Changing a minibinder against ribosomal RNA small subunit methyltransferase G

The target is ribosomal RNA small subunit methyltransferase G: MEIILKYFPDLTEEQRKQFAALYDLYIDWNAKINVISRKDIENLYEHHVLHSLGIAKVIQFRPGTKVMDLGTGGGFPGIPLAILFPETKFHLVDSIGKKVRVATEVANAIGLKNVTFRHARAEEEKQLFDFVVSRAVMPLADLIKIIKKNISPKQQNAMPNGLICLKGGELEHETMPFKHKTVIHSLSENFEEEFFETKKVVYSQI

The starting binder is: PTEEEKAVADLKKDFIPIFRRVFKLARGDFLTRLTELYEEFLKIRSWEDLKKARPALWKLYFAVAAS

The two are predicted to dock like this:
Amino acid sequence: MEIILKYFPDLTEEQRKQFAALYDLYIDWNAKINVISRKDIENLYEHHVLHSLGIAKVIQFRPGTKVMDLGTGGGFPGIPLAILFPETKFHLVDSIGKKVRVATEVANAIGLKNVTFRHARAEEEKQLFDFVVSRAVMPLADLIKIIKKNISPKQQNAMPNGLICLKGGELEHETMPFKHKTVIHSLSENFEEEFFETKKVVYSQI
Amino acid sequence: PTEEEKAVADLKKDFIPIFRRVFKLARGDFLTRLTELYEEFLKIRSWEDLKKARPALWKLYFAVAAS
């Protein structure tokens, strides 16, 4: 977890304890329910926790902001963001019940108070949020179509309400139809590690 | 300052990184337009004025990012 402090040195003592607890919790749960590949669990902090926190380099969520994590899996990006923004409300949704259970148990174990969970398909969620965040492997157009109904028209952050997703590689073709409302942020601008050379945060106003 | 002015000033702090990022990208005519918008933004002290300014700022931001 030293890599988290490298890029987020101003964490409170509680936040440090919460981030520090993640490794043993995910190791234990991943032995039971494979939410992270065996190869990648050893890189939990760099590949999953810090990667999730890349969204915080694009936006600072104001207190009272409501965020849905669509396709949260084992709790990414939702759980790291919920630790970083304790006054923001996060709703973590995944269609795979075992993964939702892991995320729920990890969140409970570290004492998160600002998270809710739902085992559901994306289309079943009807609530409104200021932002949807996602690490799901899905074309941008499809993701926008699914979550458009979930974006509140009421603005309370500097950035307009919309979609913020973690993607990688070359995104020009995928984002071309949405250039007028989309920005691609390269995480290599913020994080020195080689893992992030191809990682992007894609923000689309909805 | 009034309570409204304080709250607006607090939200305006969240725009600073956004301006910093788009200033790095803006060139030519975009840079001129961005500078004018930023100077107007600095004068904003009310929710009404901030609400009026947001659409033009974000249109310019996306245009710069797409260029």

All structures and binding effects here are computed predictions, not measurements.

What does W47F+Y61H do to the starting binder, our first reference? Both positions are in its third helix, where W47 has no steady contact with the target and Y61 rests on the target's V183. The mutant underperforms badly in silico and cannot be placed reliably on the target. Histidine may be too polar a partner for valine, though W47F could also be responsible.

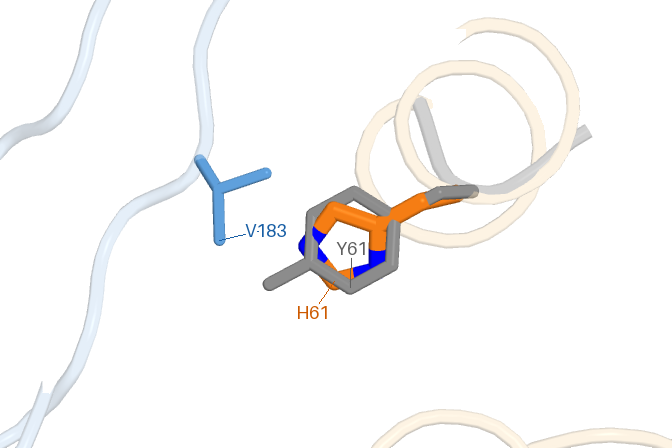
Y61H laid onto the earlier pose near V183, with the old side chain gray, the new one orange and the target blue. Each close-up shows one of several predicted models, with close polar atoms joined by dashes; the description keeps to bonds found in a majority of the models.

What about K51D, which reverses a charge at a third-helix position with no lasting target contact? It is expected to make little difference, so the reference stays. The aspartate also makes no steady contact, which probably explains the tolerance.

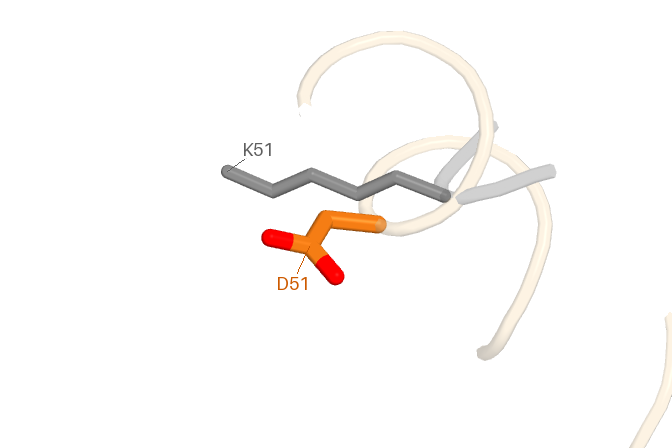
K51D, with no target residue near enough to draw.

How does I16E+W47M fare? Neither I16, in the first helix, nor W47 touches the target consistently. This mutant outperforms the reference by a wide margin in silico and takes its place. The new side chains stay off the interface too, but the binder's I18 now meets the target's A158, and its R54 lies against Q155 and A158. Meanwhile, binder D10 loses a salt bridge to target R62, and R54 loses a hydrogen bond to the A158 backbone. These shifts do not clearly explain the gain, and neither change can be credited alone.

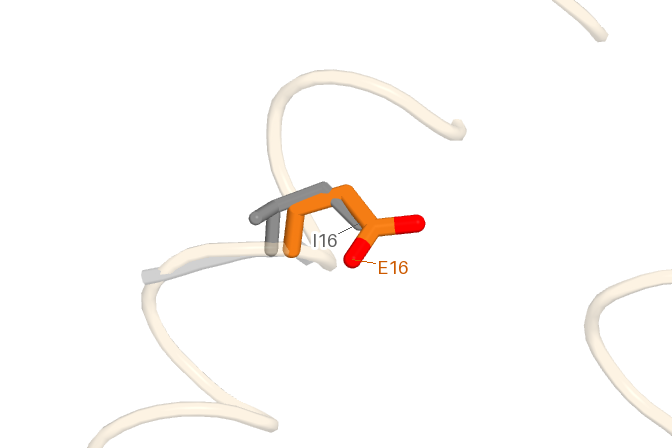
I16E, with no target residue in drawing range.

Can the third helix take R54M+F62W? R54 lies along the target's Q155, A158 and P160 and hydrogen bonds to the N157 backbone, while F62 nestles among target residues H180, K181, T182, V183, Y203 and Q205. The pair is expected to hurt considerably. Tryptophan keeps most of the phenylalanine's neighbors and hydrogen bonds to Q205, but M54 touches only A158. Methionine has no side-chain hydrogen bond donor for that loop, and the larger ring at 62 may also fit less well.

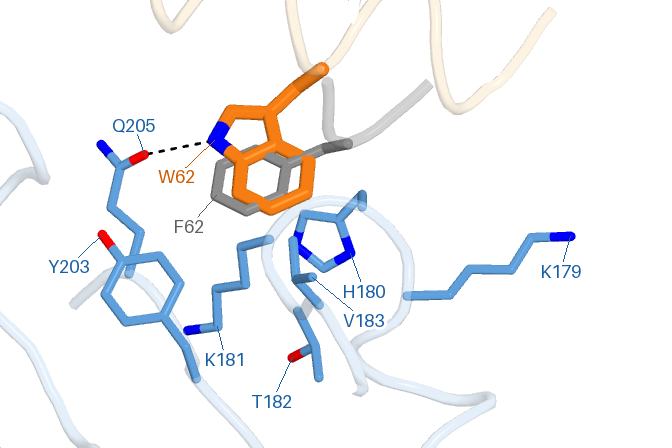
F62W among target residues K179 to V183, Y203 and Q205.

What happens with W58M alone? This third-helix tryptophan hydrogen bonds to the target's A158 backbone and leans on M159, P160 and Y203. The mutant performs about the same in silico, and the reference is unchanged. Methionine still covers M159 and P160, while the binder's R54 picks up a hydrogen bond to the A158 backbone. A flexible hydrophobic side chain seems sufficient here, perhaps because the arginine compensates.

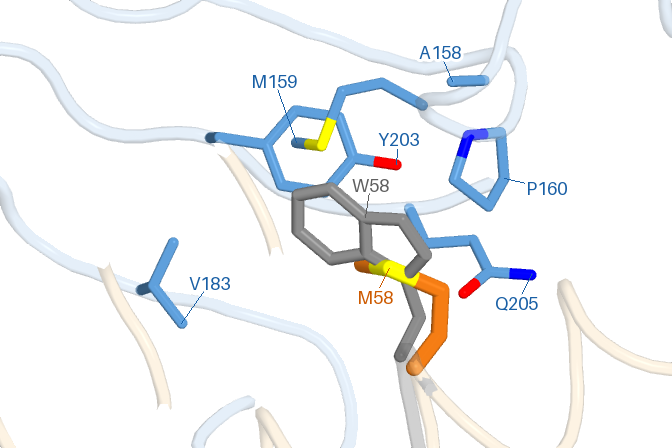
W58M beside the target's A158, M159, P160 and Y203.

Is there room for I18L+A66Y? I18 touches the target's A158, and A66, at the end of the third helix, touches its K179. In silico, the mutant underperforms by a lot. L18 moves over to M159, and Y66 reaches the target's T175 with a hydrogen bond while staying against K179. Elsewhere, the binder's R54 loses its bond to N157 and R21 its bond to the target's H185. The bulky tyrosine may shift the whole binder, although the leucine could contribute.

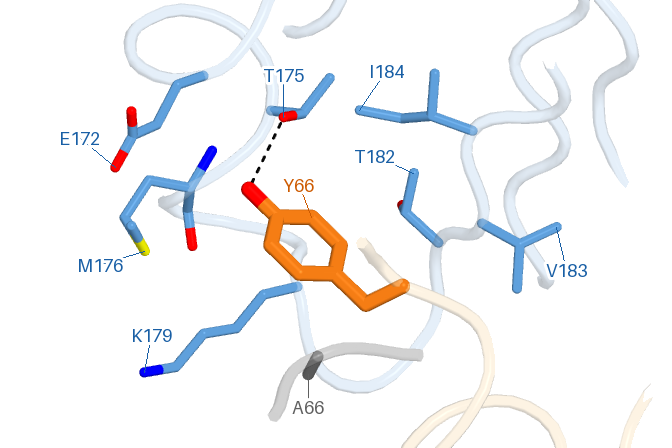
A66Y near the target's T175, M176 and K179, with the old binder laid onto the new pose.

What if W58F+F62M changes two aromatic residues at once? W58 sits on the target's 158 to 160 loop, and F62 on the patch around its V183 and Y203. This is expected to hurt greatly, and no dependable bound arrangement emerges. Since position 58 tolerated methionine, suspicion leans toward the lost ring at 62, but phenylalanine at 58 is untested alone.

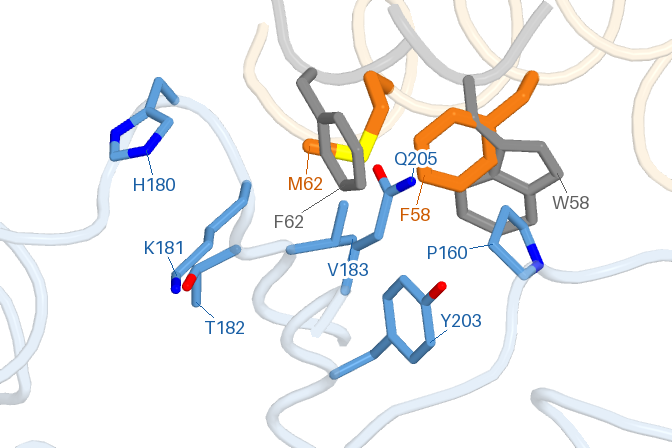
W58F+F62M with target residues P160, H180 to V183, Y203 and Q205.

How about F62P+A66V, at the binder positions facing the target's V183 patch and K179? The mutant heavily underperforms in silico, and its position on the target is uncertain. Proline lacks the backbone NH that a helix needs and cannot cover the same surface as phenylalanine. Valine is also a poorer helix former than alanine, so both may do harm.

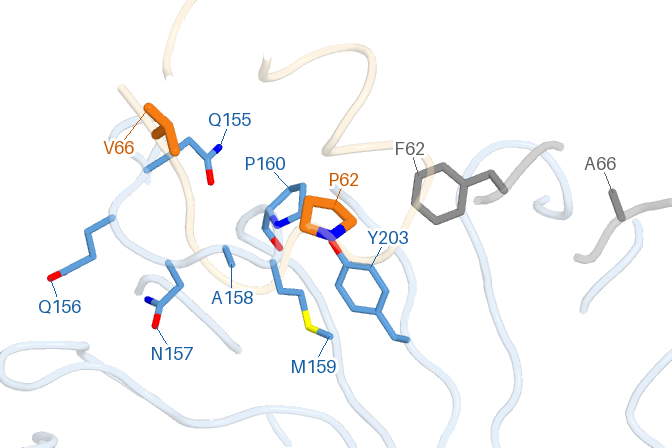
F62P+A66V laid onto the earlier pose, with target residues Q155 to P160 and Y203.

Does F62L+A66P, at those same two contact points, behave differently? It too is expected to hurt severely, again without a trustworthy placement. Leucine is hydrophobic but lacks a broad, flat face, and proline may distort the end of the helix.

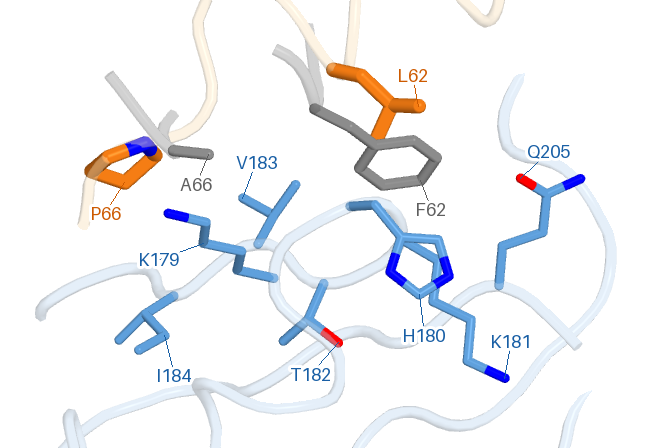
F62L+A66P with target residues K179 to I184 and Q205.

What does F15N do to a first-helix residue that touches the target's A158? This single change makes the binder underperform sharply in silico, leaving no convincing complex. A small polar amide is a poor match for alanine's methyl group, and the phenylalanine may also help hold the binder's own helices together.

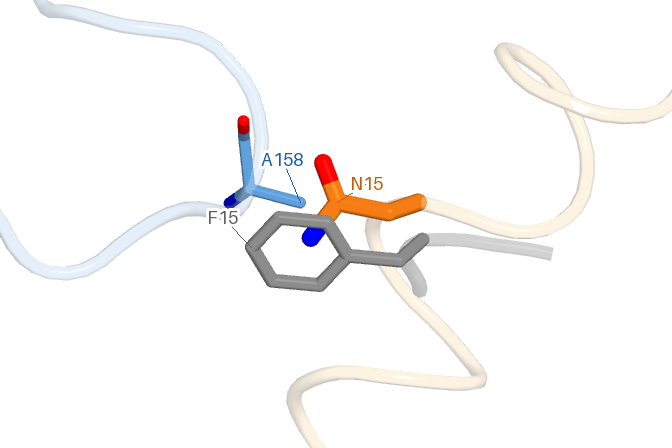
F15N laid onto the earlier pose beside the target's A158.

Next, what of D10E+F62H? In this reference D10 only grazes the target's R62, whereas the binder's F62 is broadly engaged. The expected effect is to hurt, and by a large amount. E10 still just brushes the arginine. H62 keeps H180 and K181 and hydrogen bonds to Q205, but loses T182, V183 and Y203. A smaller, more polar ring probably covers this patch too poorly for a hydrogen bond to make up the difference.

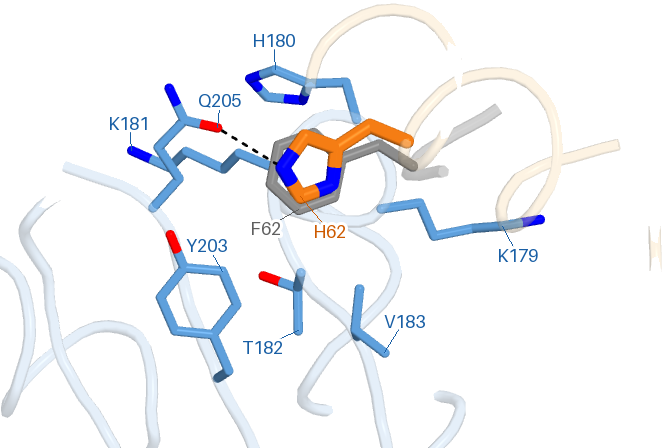
F62H facing target residues K179 to V183, Y203 and Q205.

Where does R54E+F62M lead? It replaces the arginine bonded to the target's N157 backbone and the ring lying on its V183 patch. The mutant underperforms drastically in silico and has no well-defined docking position. Glutamate cannot donate a hydrogen bond as arginine does, so the binder plausibly loses its hold in both places.

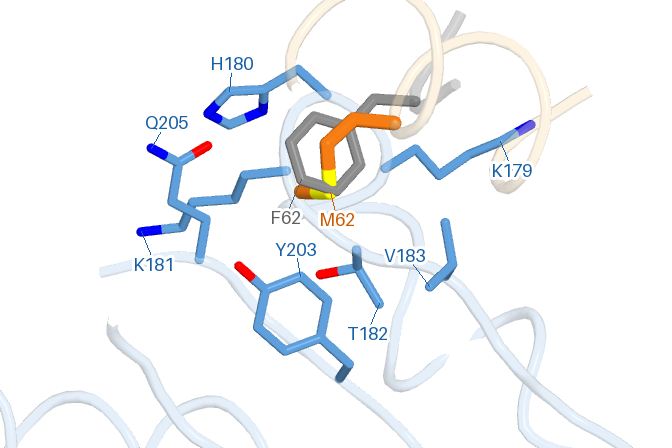
F62M laid onto the earlier pose by target residues K179 to V183, Y203 and Q205.

And P55A, at a third-helix position with no steady target contact? It is expected to help, and the mutant becomes the reference. A55 makes no steady contact either, but the binder's D10 regains its salt bridge with the target's R62. Binder R21 trades target H185 and E189 for a hydrogen bond to the V58 backbone. Alanine likely makes the helix more regular just between R54 and W58, which both grip the target's loop.

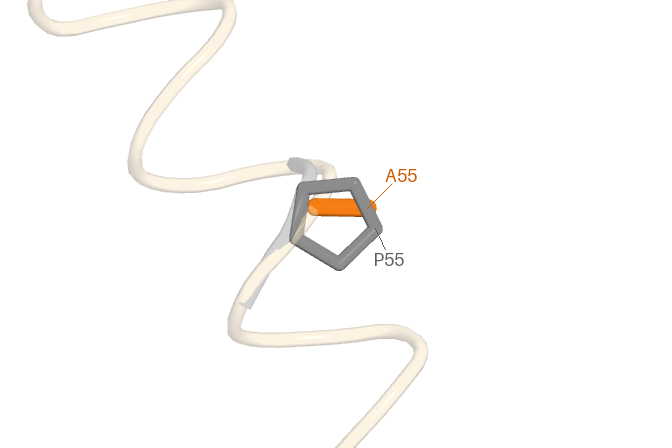
P55A, with no target residue close enough to show.

How does D10E+F62M do on this background, where D10 pairs with the target's R62 and the binder's F62 still fills its patch? It underperforms in silico, though not drastically. E10 hardly reaches the arginine, M62 keeps the ring's neighbors except Q205, and binder A66 slips off target K179. Methionine can apparently cover much of the patch, but either it or the longer acid costs something.

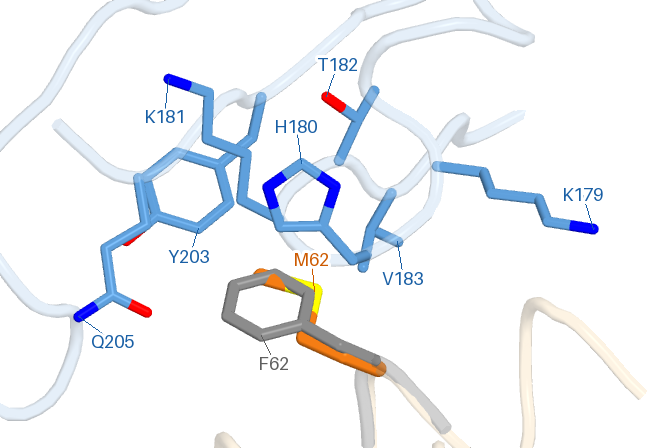
F62M with target residues K179 to V183, Y203 and Q205.

What follows from F15M+R54E? Both old residues touch the target's A158, and R54 also meets Q155 and bonds to the N157 backbone. The combination is expected to hurt a great deal. M15 only skims A158, and E54 retains A158 alone. Both changes loosen contact with the same loop, a likely reason for the drop.

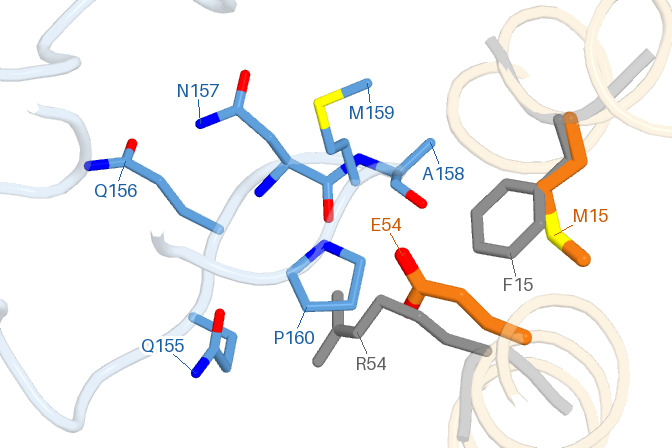
F15M+R54E along the target's Q155 to P160 loop.

What about D10W+R54Y, which replaces the binder's salt bridge partner for target R62 and its hydrogen bond donor to N157? In silico, it underperforms substantially. W10 finds no stable contact, while Y54 spreads over Q155, A158, M159 and P160 and hydrogen bonds to the N157 and M159 backbones. More contact at 54 does not secure a better result. The lost salt bridge may matter, or arginine's charge may offer something tyrosine cannot.

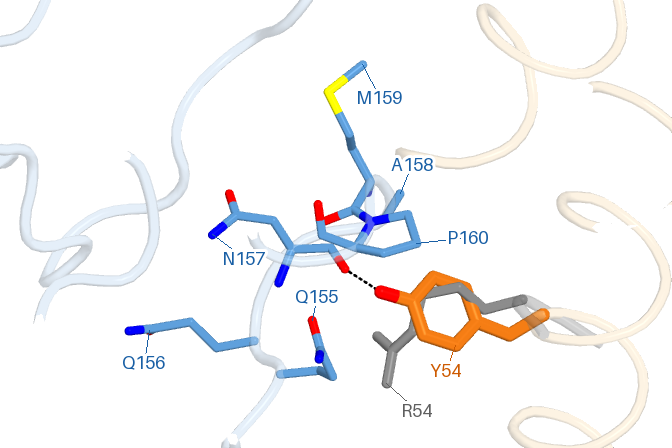
R54Y against target residues Q155 to P160.

The best design carries I16E+W47M+P55A and far outperforms the start in silico, with a confidently predicted interface: PTEEEKAVADLKKDFEPIFRRVFKLARGDFLTRLTELYEEFLKIRSMEDLKKARAALWKLYFAVAAS

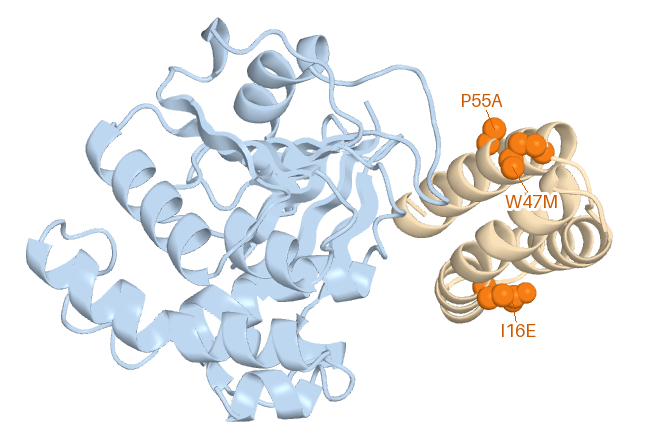
The final complex, with the target pale blue, the binder pale orange and the changed side chains as orange spheres.

The predictions favor a binder that holds the target's Q155 to P160 loop and the neighboring patch of H180 to V183, Y203 and Q205. For the loop, they favor hydrophobic F15 and I18, arginine at 54 to bond with the backbone, and tryptophan or methionine at 58. For the patch, they favor phenylalanine at 62, flanked by Y61 on the target's V183 and a small A66 by its K179. Every mutant replacing R54 or F62 fares worse, though each carries a second change. At the edge, the binder's acidic D10 and D14 pair with the target's R62, with binder L11 alongside and R21 bonded to the target's V58 backbone.

The predictions discourage polar replacements for F15 or F62, an acid at 54, bulk at 66 and proline in the third helix. The predicted gains come from binder positions 16, 47 and 55, none in steady contact with the target, so the favored approach is to preserve the contacting side chains and refine the helices that present them.